# A nanobody against dynein light chain

The target was dynein light chain from Opisthokonta, a small hub protein that binds short strand-forming segments of many partners. The site covered the strands running from histidine 66 toward the end of the chain, their connecting loops and one face of a neighboring helix.

Target sequence: MADKQAETPAPREKLEAQIKSADMTEDMQQESIEVAQEAMSKFTIEKDIAQHIKRTFDERKGPTWHCIVGRNFGSFVTHETKHFIYFYLGHCAILLFKTQ

Starting nanobody (VHH): QVQLVESGGGVVQTGDSLMLSCTVSGHISSDNIIGWFRQTPRKQREFVAAITLIGGFLIYGNSVKGRFTVSRDNAKNMVYLRMNSLKPEDTAVYFCAVGDASSMVLDDVDDWDYWGQGTQVTVSS

Computed backbone of the complex, before any changes:
């Protein structure tokens, strides 16, 4: 008997984050991961996830934050020092950064 | 209101380098991101590289693995894609595009607002 996945949503209770690069405090890194986990529990559409993270950080930490998600980017270089974190969570690569 | 024109495509040989240019005209803001995609006849457009206008992030797709470099000349409103160590697999129509980096899905073509018409790059064996 073949084991088949069909219409059942996968549980997303706790995704393990894999931090790839960061320039922020450990507390803020943890908050970034927790907000991303919350967004992924609330939304299935990746754009809604990115928007939730950005808006949450704008509200809590002040503007202006940018949140870029995707599956097919795995490297970056910045020419400016800014508050940022780049991490994997589930199937997403997430880049979150502040500009001023 | 934003127009994008790619140039610099052509026929080259395996191992060659080539630089593509994207001229951006019209209204753009500091929240914009400018990116490069490519498309072969059998596939959807694939994300290649991007540069955020604010924050200065140069972002690369997994398939180009440090062979390509994206850069910008702010004074000329131009974005470049330097492609090194070209392979036949890099043969494609290359497009530049503009999106909003505030919150986006980078490799979703529907999340990019304006597109150029594309330039052909052909890499011979």
């Amino acid at each position: 008997m073949a084991d088949k996945q069909a219409e059942t949503p996968a549980p997303r209770e706790k995704l393990e984050a894999q931090i790839k690069s960061a320039d922020m405090t450990e507390d803020m890194q943890q908050e970034s991961i927790e907000v991303a986990q919350e967004a992924m529990s609330k939304f299935t559409i990746e754009k809604d996830i990115a928007q939730h993270i950005k808006r949450t950080f704008d509200e809590r930490k002040g503007p202006t934050w940018h949140c870029i998600v995707g599956r097919n980017f795995g490297s970056f270089v910045t020419h400016e020092t800014k508050h940022f974190i780049y991490f994997y969570l589930g199937h997403c690569a997430i880049l979150l950064f502040k500009t001023q | 209101q934003v127009q994008l024109v790619e140039s610099g495509g052509g026929v080259v040989q395996t191992g060659d380098s080539l630089m593509l240019s994207c001229t951006v005209s019209g209204h753009i803001s500091s929240d914009n991101i400018i990116g490069w995609f490519r498309q072969t006849p059998r596939k959807q457009r694939e994300f290649v590289a991007a540069i955020t206008l604010i924050g200065g992030f140069l972002i690369y797709g997994n398939s180009v693995k440090g062979r390509f470099t994206v850069s910008r000349d702010n004074a000329k409103n131009m974005v470049y894609l330097r492609m090194n160590s070209l392979k036949p697999e890099d043969t494609a129509v290359y497009f530049c595009a503009v999106g909003d980096a505030s919150s986006m899905v980078l490799d979703d073509v529907d999340d990019w607002d304006y597109w150029g018409q594309g330039t052909q790059v052909t890499v011979s064996s």

All structures and binding outcomes here were computed from models of the complex, not measured. Numbering is sequential along each chain, not by an antibody scheme.

In the starting model, the binder's CDR2 and adjoining framework paired backbone to backbone with target G74, S75 and V77, while CDR3 paired with target C67 and V69. Each variant was made by mutating the running best, initially the starting nanobody, and its mutations were carried forward only where stated.

## CDR2 and the binder's acidic contacts

Swapped into the running best, I54Y and F57H greatly impaired predicted binding. Binder I54 had rested on target T99, and binder F57 had sat among target F76, T78, F84, L95 and F97. The variant could not be placed reliably, so its new contacts were unknown. A smaller, more polar histidine plausibly suited that hydrophobic patch poorly, although I54Y could also have contributed.

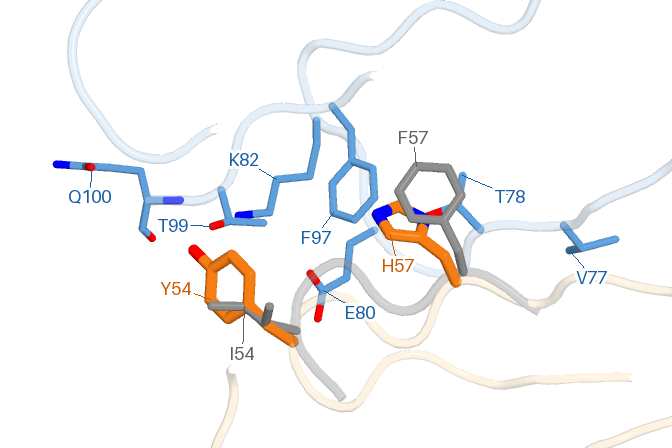
F57H and I54Y laid onto the earlier pose near target T78, F97 and T99, with old side chains gray, new ones orange and target residues blue. These views use one predicted model apiece and draw its polar contacts as dashes; the text counts only contacts that most of the models share.

When I54L and G55Y were introduced, the predicted verdict was severe impairment. Binder G55 had made a backbone hydrogen bond to target T78, and the variant had no dependable pose. A large ring in place of glycine may have crowded the CDR2 turn or restricted its shape.

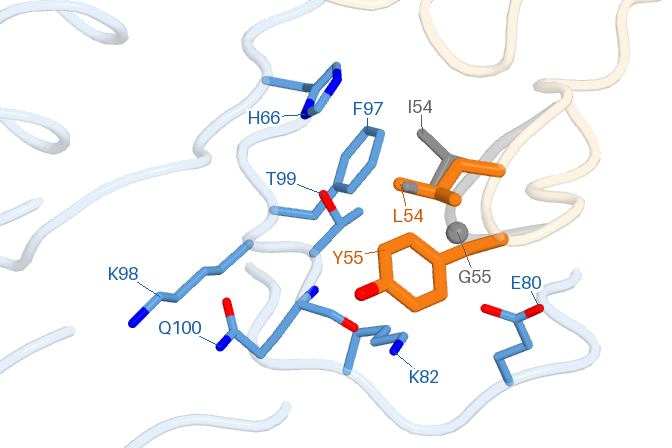
G55Y and I54L overlaid on the earlier pose, beside target E80, F97 and T99.

In the model, I54D and D107P rendered the binder much less sticky. Binder D54 still lay against target T99. In CDR3, D107 had contacted target G70 and hydrogen-bonded to the backbone of R71 and N72, whereas proline, whose side chain cannot accept such bonds, only grazed R71. The binder gained contacts with target F97 and H66 elsewhere, but lost the hydrogen bonds from its D31 and G55, and F57 no longer reached target F76.

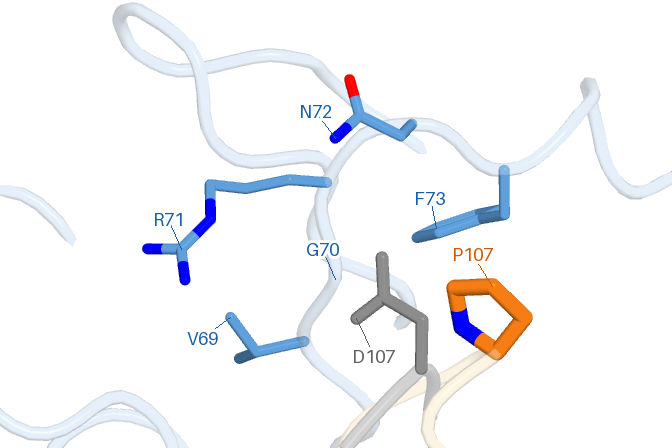
D107P beside target G70, R71 and N72.

Once the binder acquired G55R and D111S, the complex was predicted to be far less stable. The pair put a long, charged side chain on the glycine next to target T78 and removed the CDR3 carboxylate that formed a salt bridge with target K47. Without a trustworthy pose, either remained a plausible cause.

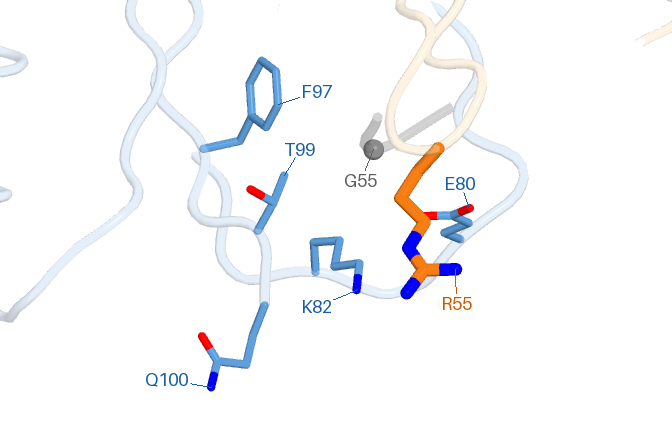
G55R on the earlier pose, near target E80, K82 and F97.

Placed in the running best, G56K and F57Y sharply weakened predicted binding. Binder G56 had only brushed target V77 through E80, while F57 occupied the hydrophobic patch. No reliable arrangement emerged. Burying a tyrosine hydroxyl could have been costly, as could losing glycine's flexibility.

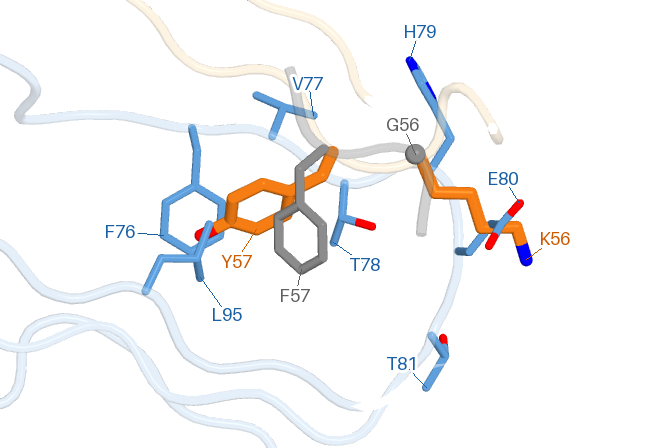
F57Y and G56K on the earlier pose, with target F76, T78, H79 and L95.

With D31N and G55N, the computed verdict was a large loss of binding. D31 in CDR1 had hydrogen-bonded to target H66, and binder G55 to target T78. Asparagine can form hydrogen bonds too, but the pose was too uncertain to show whether either survived.

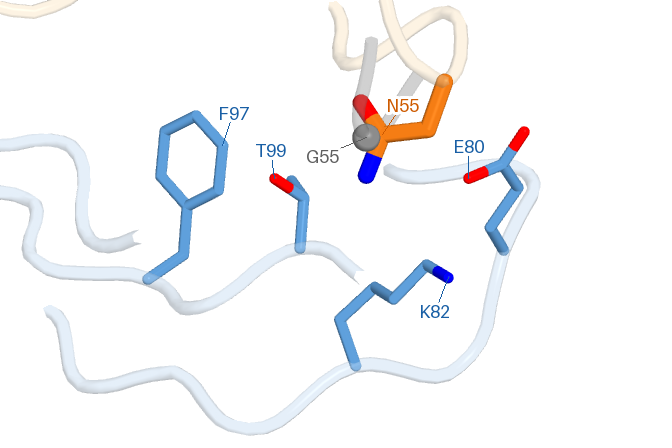
G55N superimposed on the earlier pose, near target E80, F97 and T99.

## The paired strands and the helix face

In this variant, G56I and M104E left the binder far less sticky by prediction. Binder M104 had paired with the backbone of target C67 and V69 and laid its side chain on I68. No pose was dependable. Glutamate seemed a poor partner for that nonpolar neighbor, and isoleucine may have strained the CDR2 turn.

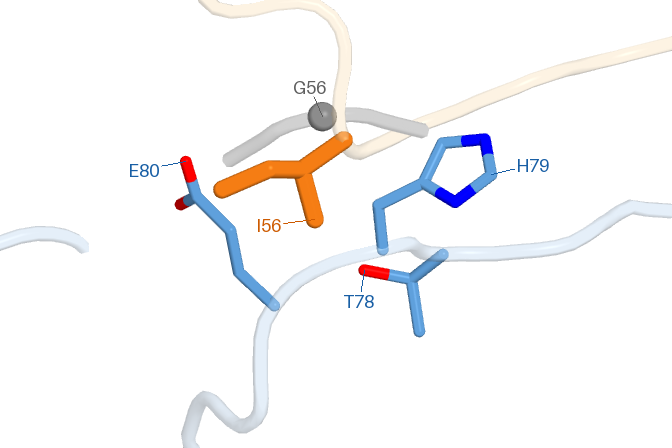
G56I on the earlier pose, beside target T78, H79 and E80.

After the binder took on L58Y and S103A, the complex was predicted to be more stable. Binder Y58 kept the backbone pairing with target V77, while its side-chain contact moved from V77 to H79, where an aromatic ring could offer a broad packing surface. Binder A103 met target A50 and Q51 as serine had, suggesting that this helix face needed no hydroxyl. Neither mutation could be credited alone, and both entered the running best.

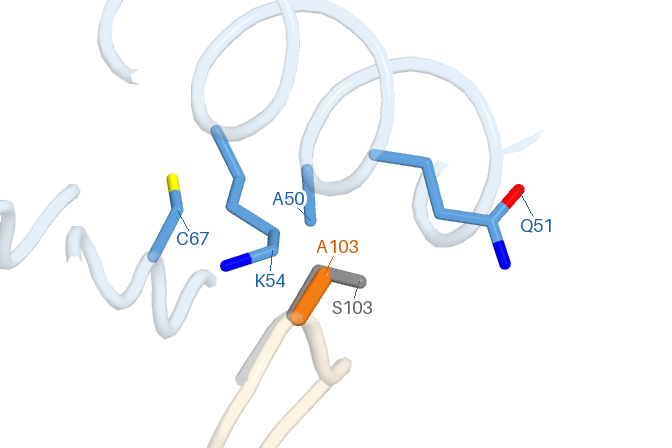
S103A facing target A50, Q51 and K54.

Added to the running best, S102G and L106I boosted predicted binding. Binder G102 preserved the backbone bond to target C67. Like leucine, I106 paired with target V69 and nestled against I68 and F73. Elsewhere, binder D107 gained packing against target N72, and binder D31 lost its bond to target H66. These small shifts did not clearly explain the gain, although a beta-branched isoleucine generally favors a strand. Both mutations were carried forward.

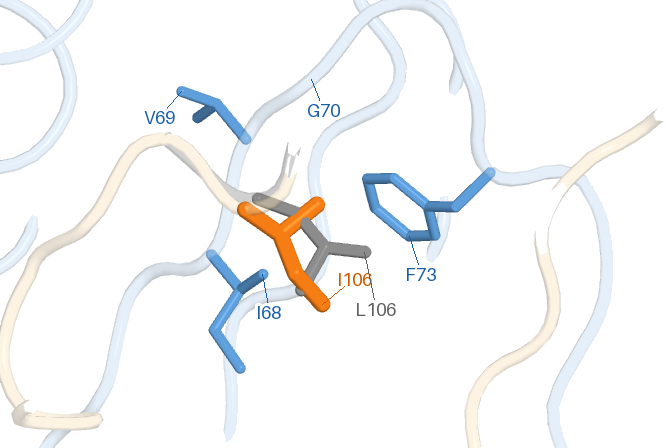
L106I against target I68, V69 and F73.

## The CDR2 turn and the hydrophobic patch

When G55N and F57M were introduced, the prediction was severe impairment. In the running best, binder G55 now hydrogen-bonded through its backbone to target T78 and T81, and binder F57 also touched T81. The variant gave no credible pose. Methionine is hydrophobic, but it may have filled the patch less well than a flat, rigid ring, and the glycine was lost too.

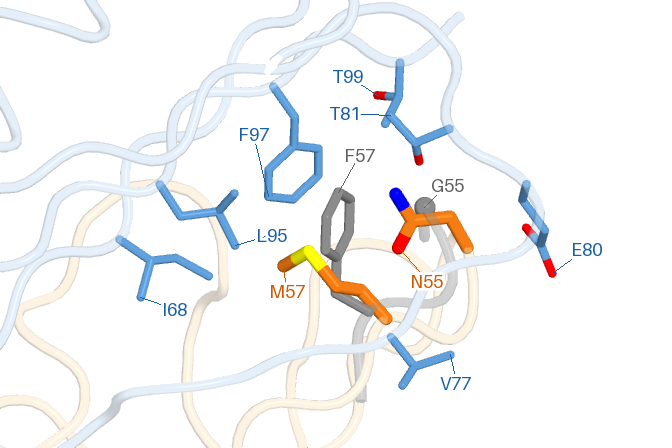
F57M and G55N on the earlier pose, near target T81, L95 and F97.

As modeled, G55V and I106M made the binder less sticky. Binder V55 kept the backbone bond to target T81 and added packing against F97 and T99, but lost the bond to T78. Binder M106 retained isoleucine's contacts. The decline was milder than with the preceding G55 variants, perhaps because the added nonpolar contact partly compensated.

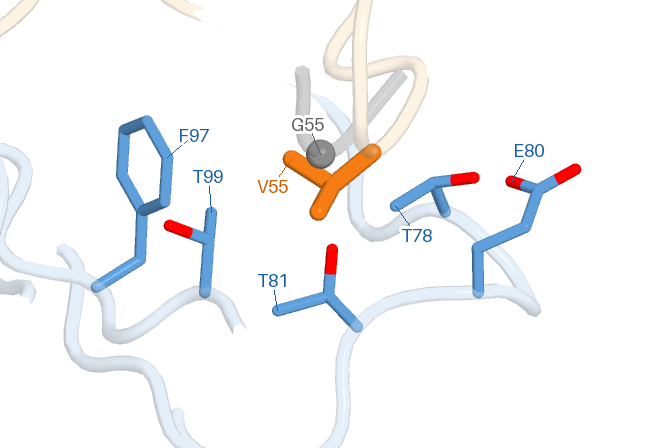
G55V among target T78, T81, F97 and T99.

With G55R and F57M in the binder, the complex was expected to be much less stable. The bonds to target T78 and T81 and the packing around F97 could not be assessed, because placement was unreliable. F57M had again come with a G55 mutation, so its own cost stayed unknown.

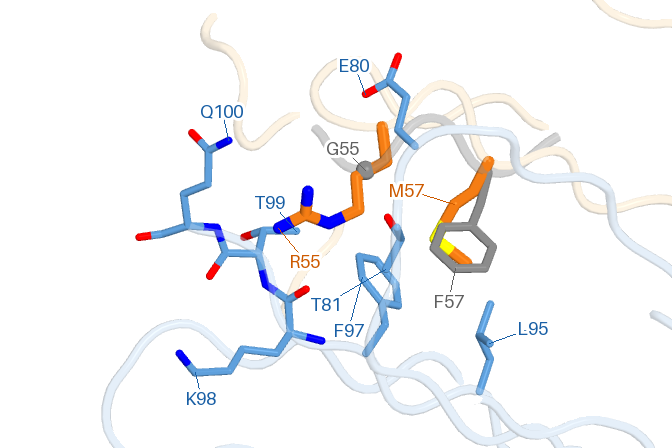
F57M and G55R overlaid on the earlier pose, with target E80, T81, L95 and F97.

## The target loop at R71 and N72

Swapped in together, V105L and D107Y greatly reduced predicted binding. Binder L105 touched target E46, K47 and V69, as valine had. Binder Y107 replaced a like-charge approach to target E46 with a hydrogen bond, but gave up the bonds to the R71 and N72 backbone. Contacts with target F73, G74 and T81 also dropped away elsewhere. Aspartate's grip on the loop may have been worth more than relief from repulsion.

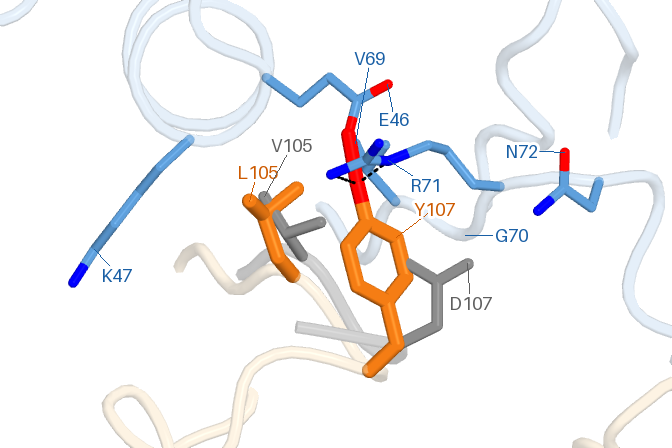
D107Y and V105L beside target E46, K47, R71 and N72.

For I54V with D107R, the computed verdict was much weaker binding. Valine shortened the side chain touching target T99, and arginine removed the acceptor for the target loop's backbone. Although a positive charge might have suited target E46, no reliable pose supported that idea.

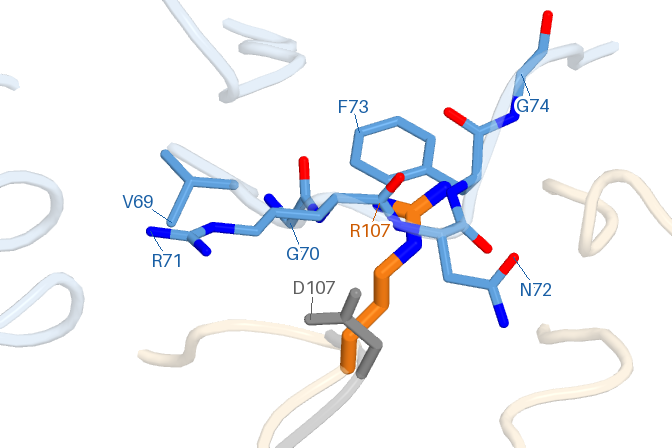
D107R on the earlier pose, along target G70, R71, N72 and F73.

## The strand edges and their flanking contacts

In the model, G55N and the reversion Y58L rendered the binder far less sticky. The pose shifted, leaving binder N55 only skimming target F97, without the bonds to T78 and T81. Binder L58 lost the pairing with target V77, and binder Y60 its pairing with target S75. Leucine had paired normally in the starting design, which made G55N the likelier cause.

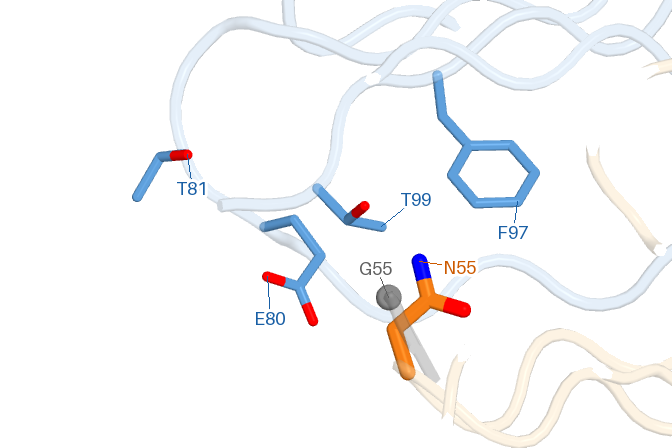
G55N near target E80, T81, F97 and T99.

Once the binder acquired F57Y and Y58E, the predicted complex was far less stable. Binder Y58 had covered target V77 and H79, next to F57 in the hydrophobic patch. New contacts could not be assigned, but added polarity at both positions plausibly undermined that packing.

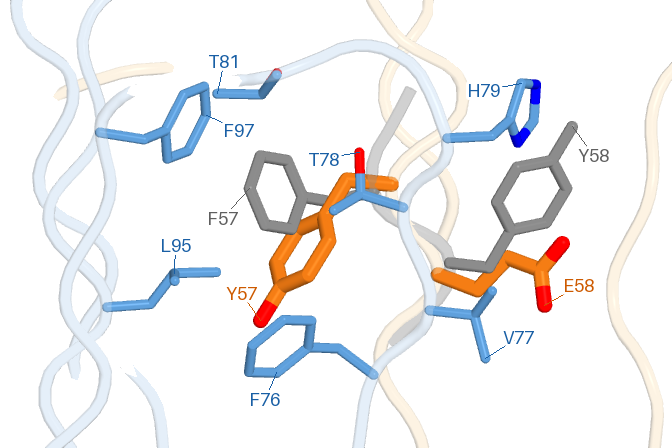
F57Y and Y58E on the earlier pose, with target F76, V77, H79 and F97.

Put into the running best, G55N and the reversion A103S strongly impaired predicted binding. Binder A103 had lain against target A50, Q51 and K54, and the variant had no settled pose. Serine had fitted that helix in the starting design, so suspicion again fell mainly on the CDR2 glycine.

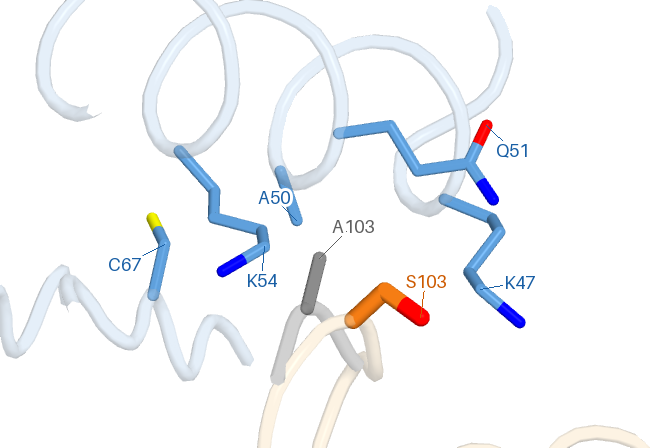
A103S on the earlier pose, facing target A50, Q51 and K54.

When I54T and M104Y were introduced, the predicted verdict was a large impairment. Binder T54 scarcely reached target T99, while Y104 kept methionine's contacts with target C67, I68 and V69. Binder T52 gained a contact with target F97, but binder G55, N62 and A103 lost theirs with target T81, N72 and K54, respectively. Small losses across the interface may have added up.

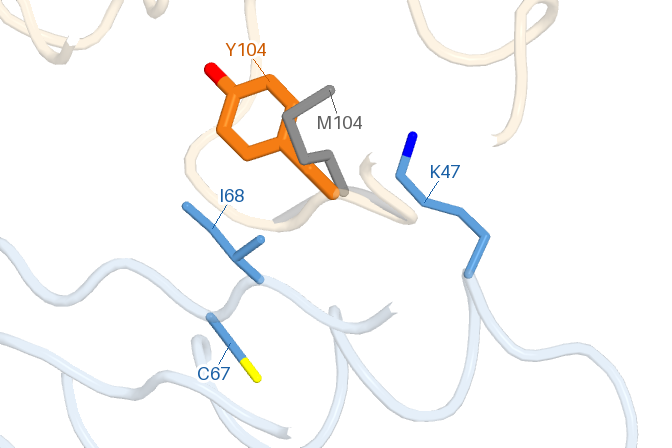
M104Y beside target K47, C67 and I68.

In this variant, Y58E and D107R made the binder much less sticky by prediction. The mutations removed the ring lying on target V77 and H79 and the carboxylate holding the R71 and N72 backbone. The pose was too doubtful to show what replaced them.

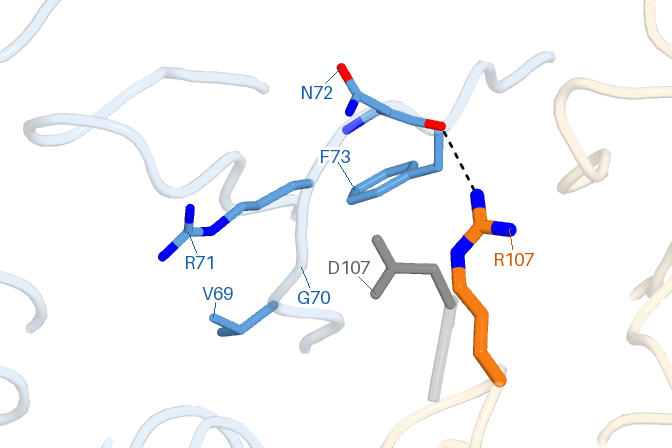
D107R near target G70, R71, N72 and F73.

## The whole interface

The overall best design carried L58Y, S102G, S103A and L106I. It was predicted to bind far better than the start, with a confidently modeled interface.

Final sequence: QVQLVESGGGVVQTGDSLMLSCTVSGHISSDNIIGWFRQTPRKQREFVAAITLIGGFYIYGNSVKGRFTVSRDNAKNMVYLRMNSLKPEDTAVYFCAVGDAGAMVIDDVDDWDYWGQGTQVTVSS

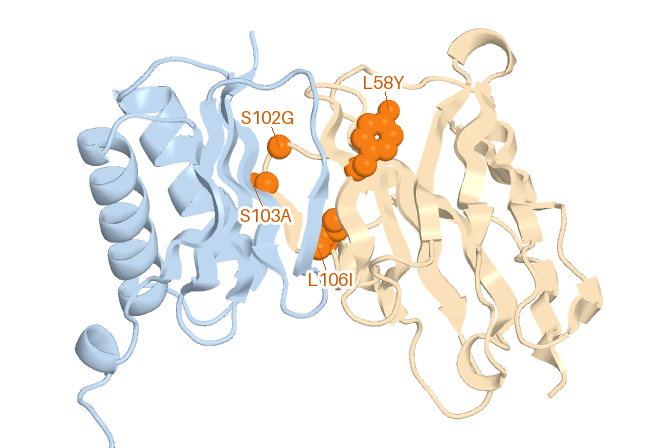
The final complex, with the target pale blue, the binder pale orange and the side chains that differ from the start as orange spheres.

The predictions favored a binder that paired with both target strands: binder positions 58 and 60 with target V77, S75 and G74, and binder positions 102, 104 and 106 with target C67 and V69. Along these strands, they favored an aromatic Y58 over target H79, small residues at binder 102 and 103, and a branched, hydrophobic I106 against target I68 and F73.

In CDR2, they favored keeping I54 against target T99, glycines at 55 and 56, and F57 in the hydrophobic patch. In CDR3, they favored M104 on target I68, D107 bonding to the target's R71 and N72 backbone, and D111 opposite target K47. The changes to avoid were side chains on the CDR2 glycines, polar or flexible substitutes for F57, acidic residues at binder 58 or 104, and loss of those aspartates. Because every mutation came paired with another, these single-position preferences remained inferences.